Tuning a minibinder against Clostridium diamine acetyltransferase 1

The binder covers a surface of Clostridium diamine acetyltransferase 1 where helices, strands and loops meet, mixing aromatic and aliphatic side chains with charged ones.

Target sequence: MGYIETKIKGLKFKETTEEDIPVILEFIKKIAVYEKMLDQVVATKETLKKSIFQNNRAHALLVEFNDKVIGYIIYFFNFSTFIGKAGLYLEDIYIDPEYRGNGIGKEAFATLVHIAKAEKCERMEWVCLDWNEPSLNFYESIGAKQMNQWIIHRLDKEAIQKIDKYGL

Starting binder, 87 residues: QSFADYKKFFEEVFEIADEILKENKENGGKKSSEELGKEFLEQIEELVKDYPFMQKLYDKLAKMSTFKDILNFFRMNVRRFLTSNHF

A model of the two together, with the target as the first chain:
């Protein structure tokens, strides 16, 4: 069984299979509902199947505590040309609110470090909201450096579709 | 600052947004997105007085003018917060 044990009693992470797609989608939708604002989730069972299990664009773990699924983790591997090796990119750690503040998030992060080491990654990267002081303080405490000169740029679907190969 | 404190702030923001849209709809939907945006910013400015730890987020709103842009800004922030606040 694809489980990763932890030092926290009752806590383990499940390496997901296609059978877990409905649960992954349930959490994606749950996050969209928390604002009590109308959100449109464009992810579907088919897009998750293709991206995670067929094309391996991302990897998903379920967070299980006392035999209950309480969250999920999404990560993927990017690449550093100067290192010449993969890095691990953390996309999401989500834990149901009633289970927060008890070390589960820290243990999830430590598990990702273990995965990065096993895959011989020499870099881990993620983004953090600049007003999220508790998380920023934690990341600093473990030696992470903010790459404040590097600004994320994004084209959304519409912007991508407006650019043809020679249309710049 | 606890997860619950941040969550409560965002809940109040979305309640403000809902009330603004409700009042406009009850009055025939006559206000522009810019007018609704101005009302939204004014109420958020008052809200931040009760949540000073959100001042840095609020300061970024100075560049925004429409209700939709302001609302989407908060949606993006809360979504990232929920998926990265693991402490």
């Amino acid at each position: 069984m694809g489980y990763i044990e932890t030092k926290i009693k009752g806590l383990k992470f499940k390496e997901t299979t296609e059978e877990d797609i409905p649960v992954i989608l349930e959490f994606i939708k749950k996050i969209a509902v928390y604002e009590k604002m109308l959100d449109q989730v464009v992810a579907t069972k088919e897009t998750l199947k293709k991206s995670i299990f067929q094309n391996n664009r991302a990897h998903a773990l379920l967070v299980e505590f006392n035999d209950k699924v309480i969250g999920y983790i999404i990560y993927f591997f990017n690449f550093s040309t100067f290192i010449g090796k993969a890095g691990l990119y953390l996309e999401d750690i989500y834990i149901d609110p009633e289970y927060r503040g008890n070390g589960i998030g820290k243990e999830a992060f430590a598990t990702l470090v273990h995965i990065a080491k096993a895959e011989k990654c020499e870099r881990m990267e993620w983004v953090c909201l600049d007003w999220n002081e508790p998380s920023l303080n934690f990341y600093e405490s473990i030696g992470a450096k903010q790459m404040n000169q590097w600004i994320i740029h994004r084209l959304d679907k519409e912007a991508i579709q407006k650019i043809d190969k020679y249309g710049l | 600052q606890s997860f619950a404190d941040y969550k409560k702030f965002f809940e109040e923001v979305f309640e403000i947004a809902d009330e603004i849209l409700k009042e406009n709809k009850e009055n025939g939907g006559k206000k522009s997105s810019e007018e609704l945006g101005k009302e939204f910013l004014e109420q958020i400015e008052e809200l931040v007085k009760d949540y000073p730890f959100m001042q840095k987020l609020y300061d970024k709103l100075a560049k925004m003018s429409t209700f939709k842009d302001i609302l989407n800004f908060f949606r993006m922030n809360v979504r990232r917060f929920l998926t990265s606040n693991h402490f």

Every structure and binding effect described here is predicted by computation, not measured. Each mutant changes the incumbent, the best binder so far, and its changes carry forward only if it becomes the new incumbent.

Q: Binder T83 touches target I31, hydrogen-bonds to D92 and pairs backbones with I93. Does T83Y strengthen binding?

A: No, predicted binding gets far weaker. No reliable bound structure emerges, so crowding by the large ring is only a guess.

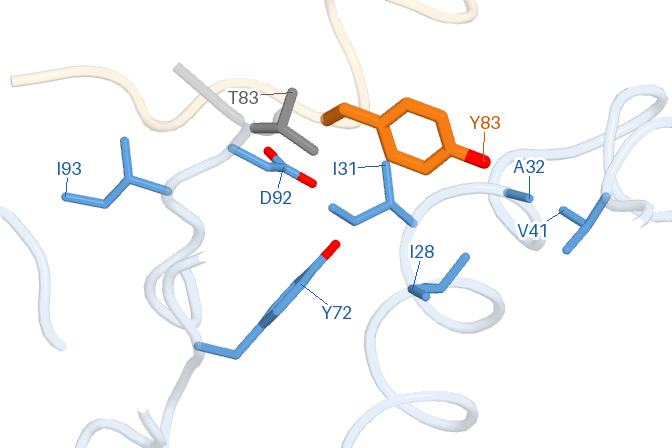
T83Y near target I31, D92 and I93, with the old side chain gray, the new one orange and target residues blue. The close-ups each come from a single predicted structure, whose polar contacts are dashed; some don't hold up in repeat predictions, and the text doesn't count them.

Q: Binder F10 and F81 rest against target W131, and F81 also meets N132. Should I expect F10I/F81V to leave binding intact, or change it?

A: Expect a large change for the worse. The binder cannot be placed with confidence. Target W131 may need at least one of these aromatic partners.

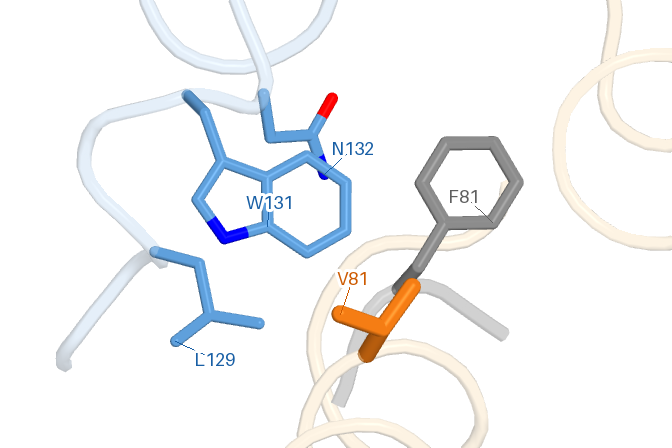
F81V beside target L129, W131 and N132.

Q: Binder R80 forms salt bridges with target E91 and D92 and touches L129. How does R80K alter recognition?

A: Predicted recognition improves, making this the incumbent. Lysine gives up the bridges, lies along target V127 and L129, and hydrogen-bonds to the V127 backbone. Its slimmer tip may suit that spot better.

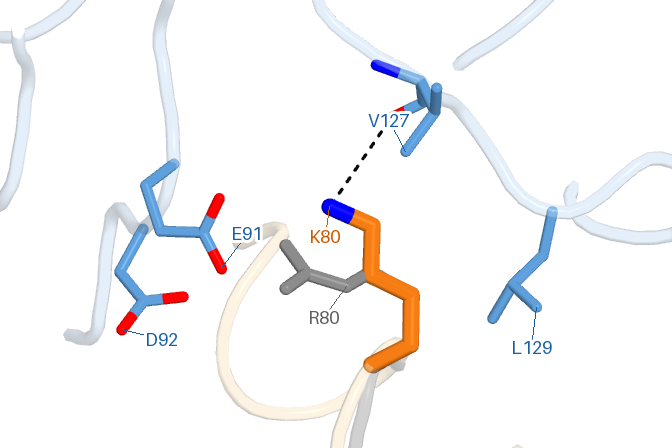
R80K among target E91, D92, V127 and L129.

Q: Binder K56 lies against target D130 and W131, hydrogen-bonding to the D130 backbone. Does K56N damage binding?

A: It does; modelled binding suffers. Asparagine only grazes target D130, probably because it is too short to span the gap.

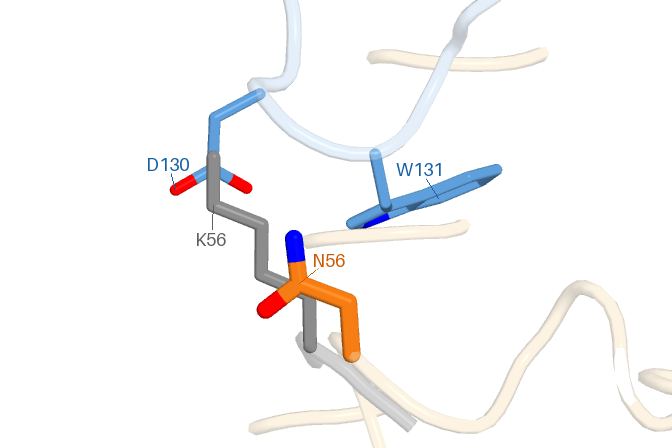
K56N beside target D130 and W131.

Q: Binder R79 contacts target E35, and binder N85 pairs backbones with target I93. Should R79D/N85D go into the affinity-maturation round?

A: No; it is predicted to undermine binding severely. No trustworthy complex is available to inspect, but added negative charge may be repelled by this partly acidic surface.

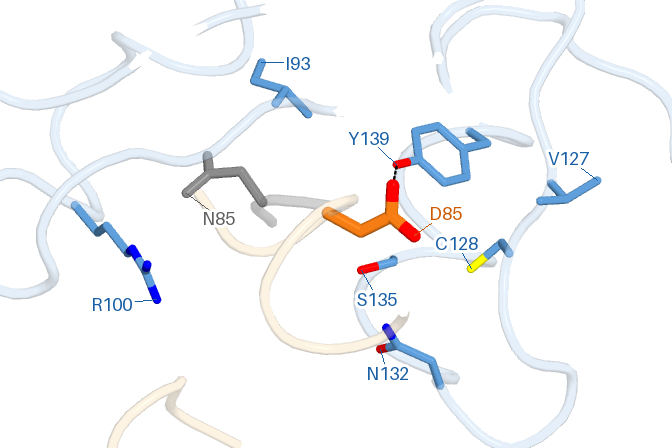
N85D near target I93, R100, S135 and Y139.

Q: Binder F3 rests on target P97 and R100, and binder F14 on target K36. Does F3Q/F14Y strengthen binding?

A: No, computed binding stays about the same, and the incumbent stands. Glutamine hydrogen-bonds to target R100 while tyrosine meets E35, so new contacts may offset the lost ones.

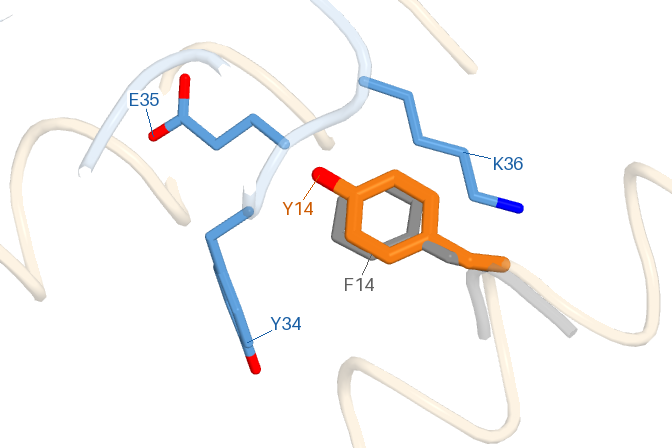
F14Y beside target Y34, E35 and K36.

Q: Binder K7 touches target Y34, and binder N77 hydrogen-bonds to target W131. Should I expect K7V/N77I to leave binding intact, or change it?

A: Expect a change for the worse. Valine scarcely reaches target Y34, while isoleucine contacts L129 and W131 without the hydrogen bond. Either loss could outweigh the added nonpolar contact.

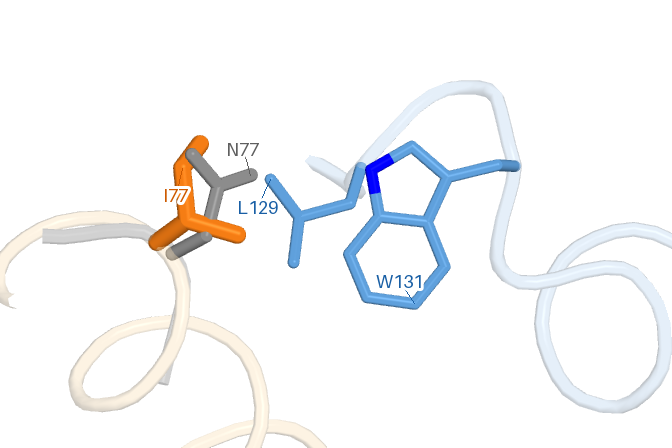
N77I beside target L129 and W131.

Q: Binder K60 forms a salt bridge with target D130, while binder R75 touches target M37 and hydrogen-bonds to the K36 backbone. How does K60H/R75Q alter recognition?

A: Modelled recognition improves, and both changes join the incumbent. Histidine sits against target D130 with a hydrogen bond, and glutamine keeps the M37 contact. A close polar fit may matter more than charge here, though neither change is tested alone.

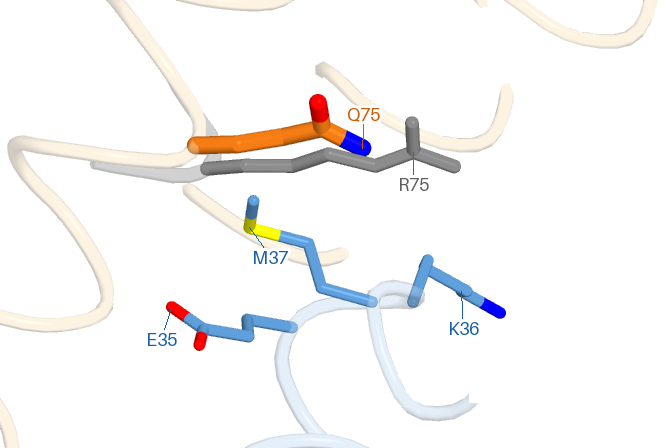
R75Q beside target E35, K36 and M37.

Q: In the binder's tail, S84 brushes target I93 and N132, while F87 nestles among target G105, K106, S135, F138 and Y139. Does S84F/F87Q damage binding?

A: It does; predicted binding suffers greatly. The new phenylalanine reaches target L90, E91 and W126, but glutamine leaves the pocket and pairs backbones with G101. The vacated pocket or the added bulk could be responsible.

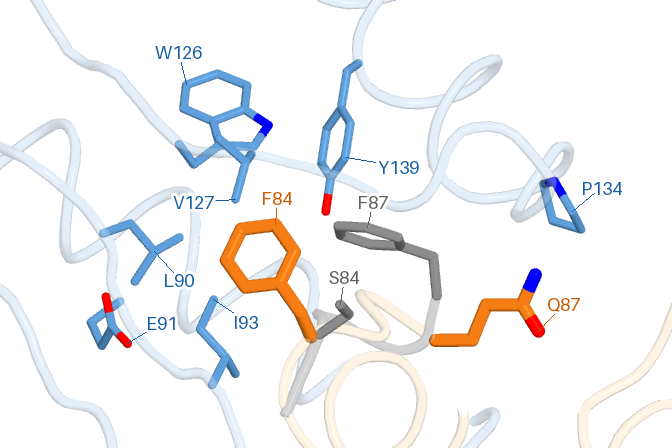
S84F/F87Q with target L90, E91, W126 and Y139.

Q: Binder H60 hydrogen-bonds to target D130, and binder T83 to target D92. Should H60K/T83F go into the affinity-maturation round?

A: No; it is expected to undermine binding. Lysine restores its salt bridge. Phenylalanine gains neighbours, including target I28, Y72 and Y94, but cannot hydrogen-bond to D92. Together with T83Y, this suggests that rings suit this position poorly, although undoing K60H may contribute.

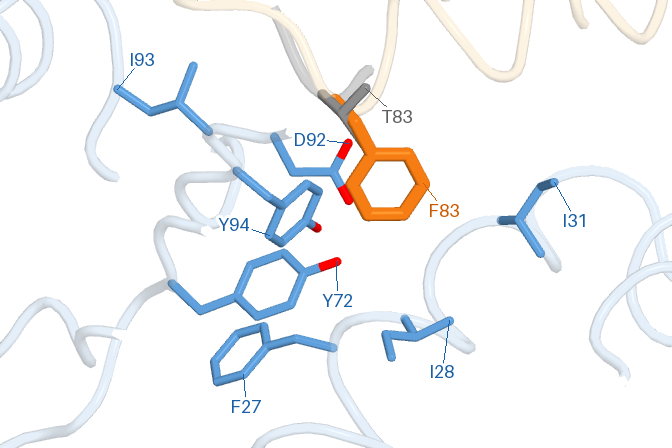
T83F among target I28, I31, Y72, D92 and Y94.

Q: Binder E11 has no lasting target contact, while binder N85 touches target I93 and hydrogen-bonds to G105 and S135. Does E11D/N85P strengthen binding?

A: Yes, it strengthens predicted binding and becomes the incumbent. Aspartate hydrogen-bonds to target Y34. Proline keeps its neighbours but loses the bond to G105, and binder S84 now pairs backbones with target I93. The new bonds, a stiffer tail or both may explain the gain.

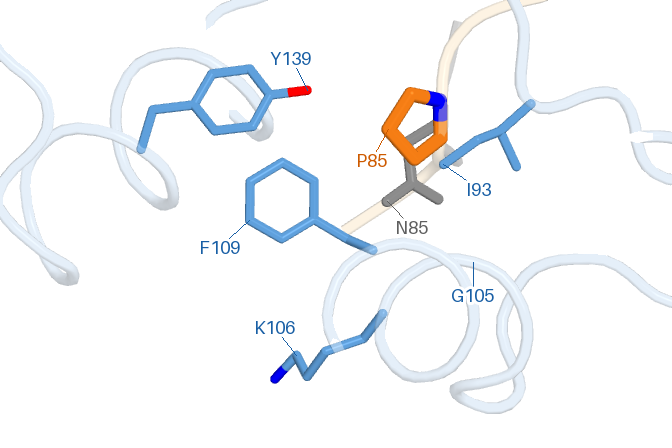
N85P near target I93, G105 and Y139.

Q: Binder Y6 lies against target W131 and P134, and binder L82 against target Y34 and Y94. Should I expect Y6T/L82Q to leave binding intact, or change it?

A: Expect it to worsen. Threonine loses target P134, and glutamine loses Y94. These more polar side chains probably cover the target's rings less well.

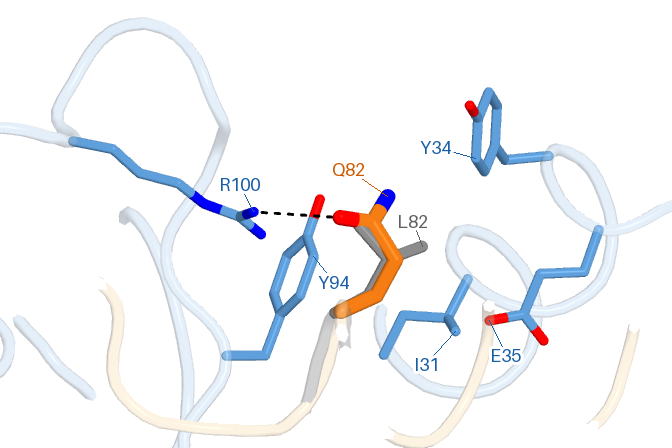
L82Q near target Y34, Y94 and R100.

Q: Binder K7 now only skims target Y34. How does K7L alter recognition?

A: Predicted recognition is essentially unchanged, so the incumbent stays. Leucine settles against target Y34 and P97, but binder F14 loses Y34 and binder D18 loses its salt bridge to target K36. Gains and losses may cancel.

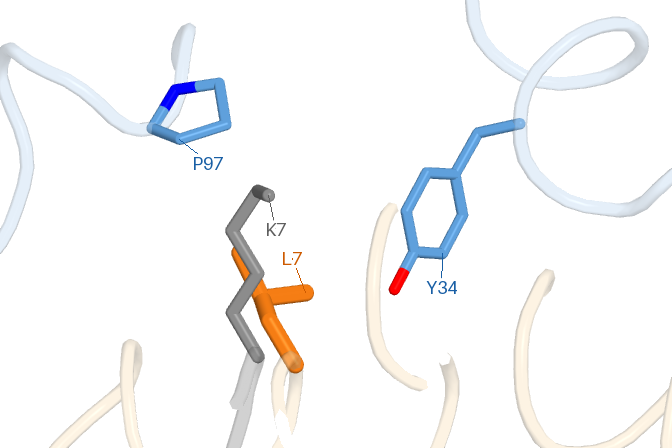
K7L beside target Y34 and P97.

Q: Binder D11 hydrogen-bonds to target Y34, and binder K80 lies along target V127 and L129. Does D11N/K80G damage binding?

A: It does; computed binding suffers badly. Asparagine holds no steady contact, and glycine hardly reaches target L129. Either loss could matter, and glycine may also loosen the binder's fourth helix.

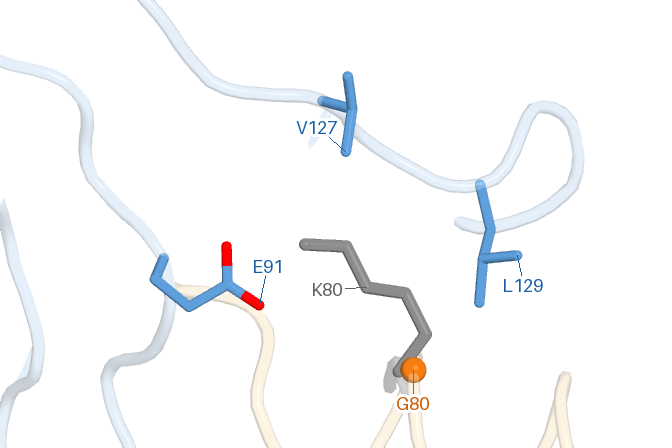
K80G near target E91, V127 and L129.

Q: Binder L82 contacts target Y34 and Y94, while binder F87 sits among target K106, F109, S135, F138 and Y139. Should L82V/F87A go into the affinity-maturation round?

A: No; modelled binding weakens. Valine loses target Y94, and alanine retains only K106. Both side chains seem too small to reach all their former aromatic partners.

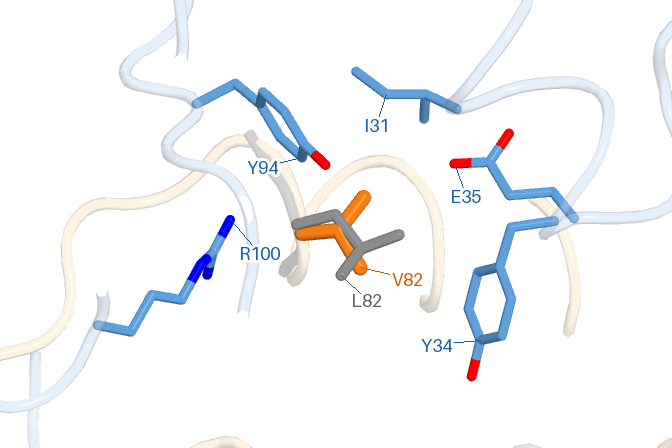
L82V near target Y34, Y94 and R100.

Q: Binder F3 covers target P97 and R100, and binder M54 touches target W131. Does F3V/M54F strengthen binding?

A: No, predicted binding gets much weaker. Valine merely brushes target P134. Binder F54 and F53 contact target W131, while binder Y6 and F10 lose it, suggesting that the first helix shifts out of place.

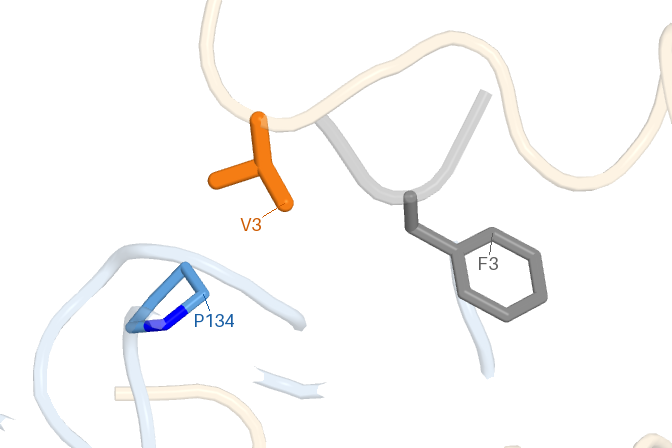
F3V near target P134, with the old binder laid onto the new pose.

Q: Binder R79 forms a salt bridge with target E35, and binder L82 touches target Y34 and Y94. Should I expect R79Y/L82V to leave binding intact, or change it?

A: Expect weaker binding. Tyrosine trades the bridge for contact with target I31, while valine meets I31, V33 and Y94 but loses Y34. The missing bridge may matter, though L82V also appears in an earlier weakened mutant.

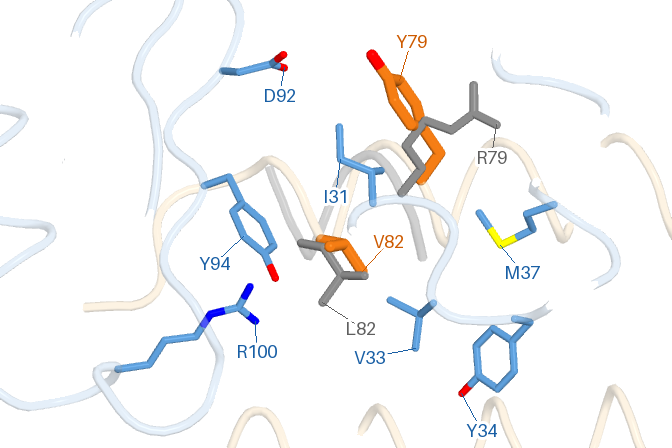
R79Y/L82V among target I31, V33, Y34 and Y94.

The best design overall carries E11D/K60H/R75Q/R80K/N85P and is predicted to bind far better than the starting binder.

Final sequence: QSFADYKKFFDEVFEIADEILKENKENGGKKSSEELGKEFLEQIEELVKDYPFMQKLYDHLAKMSTFKDILNFFQMNVRKFLTSPHF

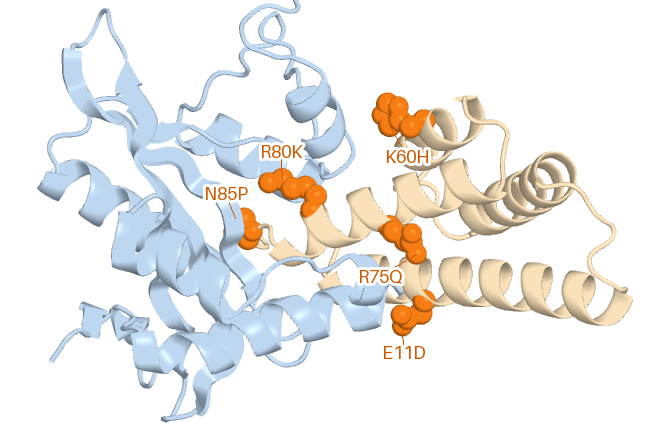
The whole final complex, with the target pale blue, the binder pale orange and side chains that differ from the start as orange spheres.

The predictions favor surrounding target W131 with aromatic and aliphatic side chains, supplied by binder Y6, F10, M54, L57 and F81, plus a hydrogen bond from N77. They also favor leucine at binder position 82 against target Y34 and Y94, and phenylalanine at 87 in the pocket lined by target F109, F138 and Y139.

Elsewhere on the binder, the preferred choices are long lysines at 56 and 80, hydrogen-bonding D11, H60 and Q75, and a positive R79 facing target E35. Small, polar T83 and S84 pair backbones with target I93, followed by a rigid P85. Many of these preferences come from paired changes, so individual credit remains uncertain.

Binder positions 3, 7 and 14 tolerate some substitutions without a predicted gain. The predictions argue against putting a ring at 83, adding acids at 79 and 85 together, or trimming the side chains that cover the target's aromatic and aliphatic patches.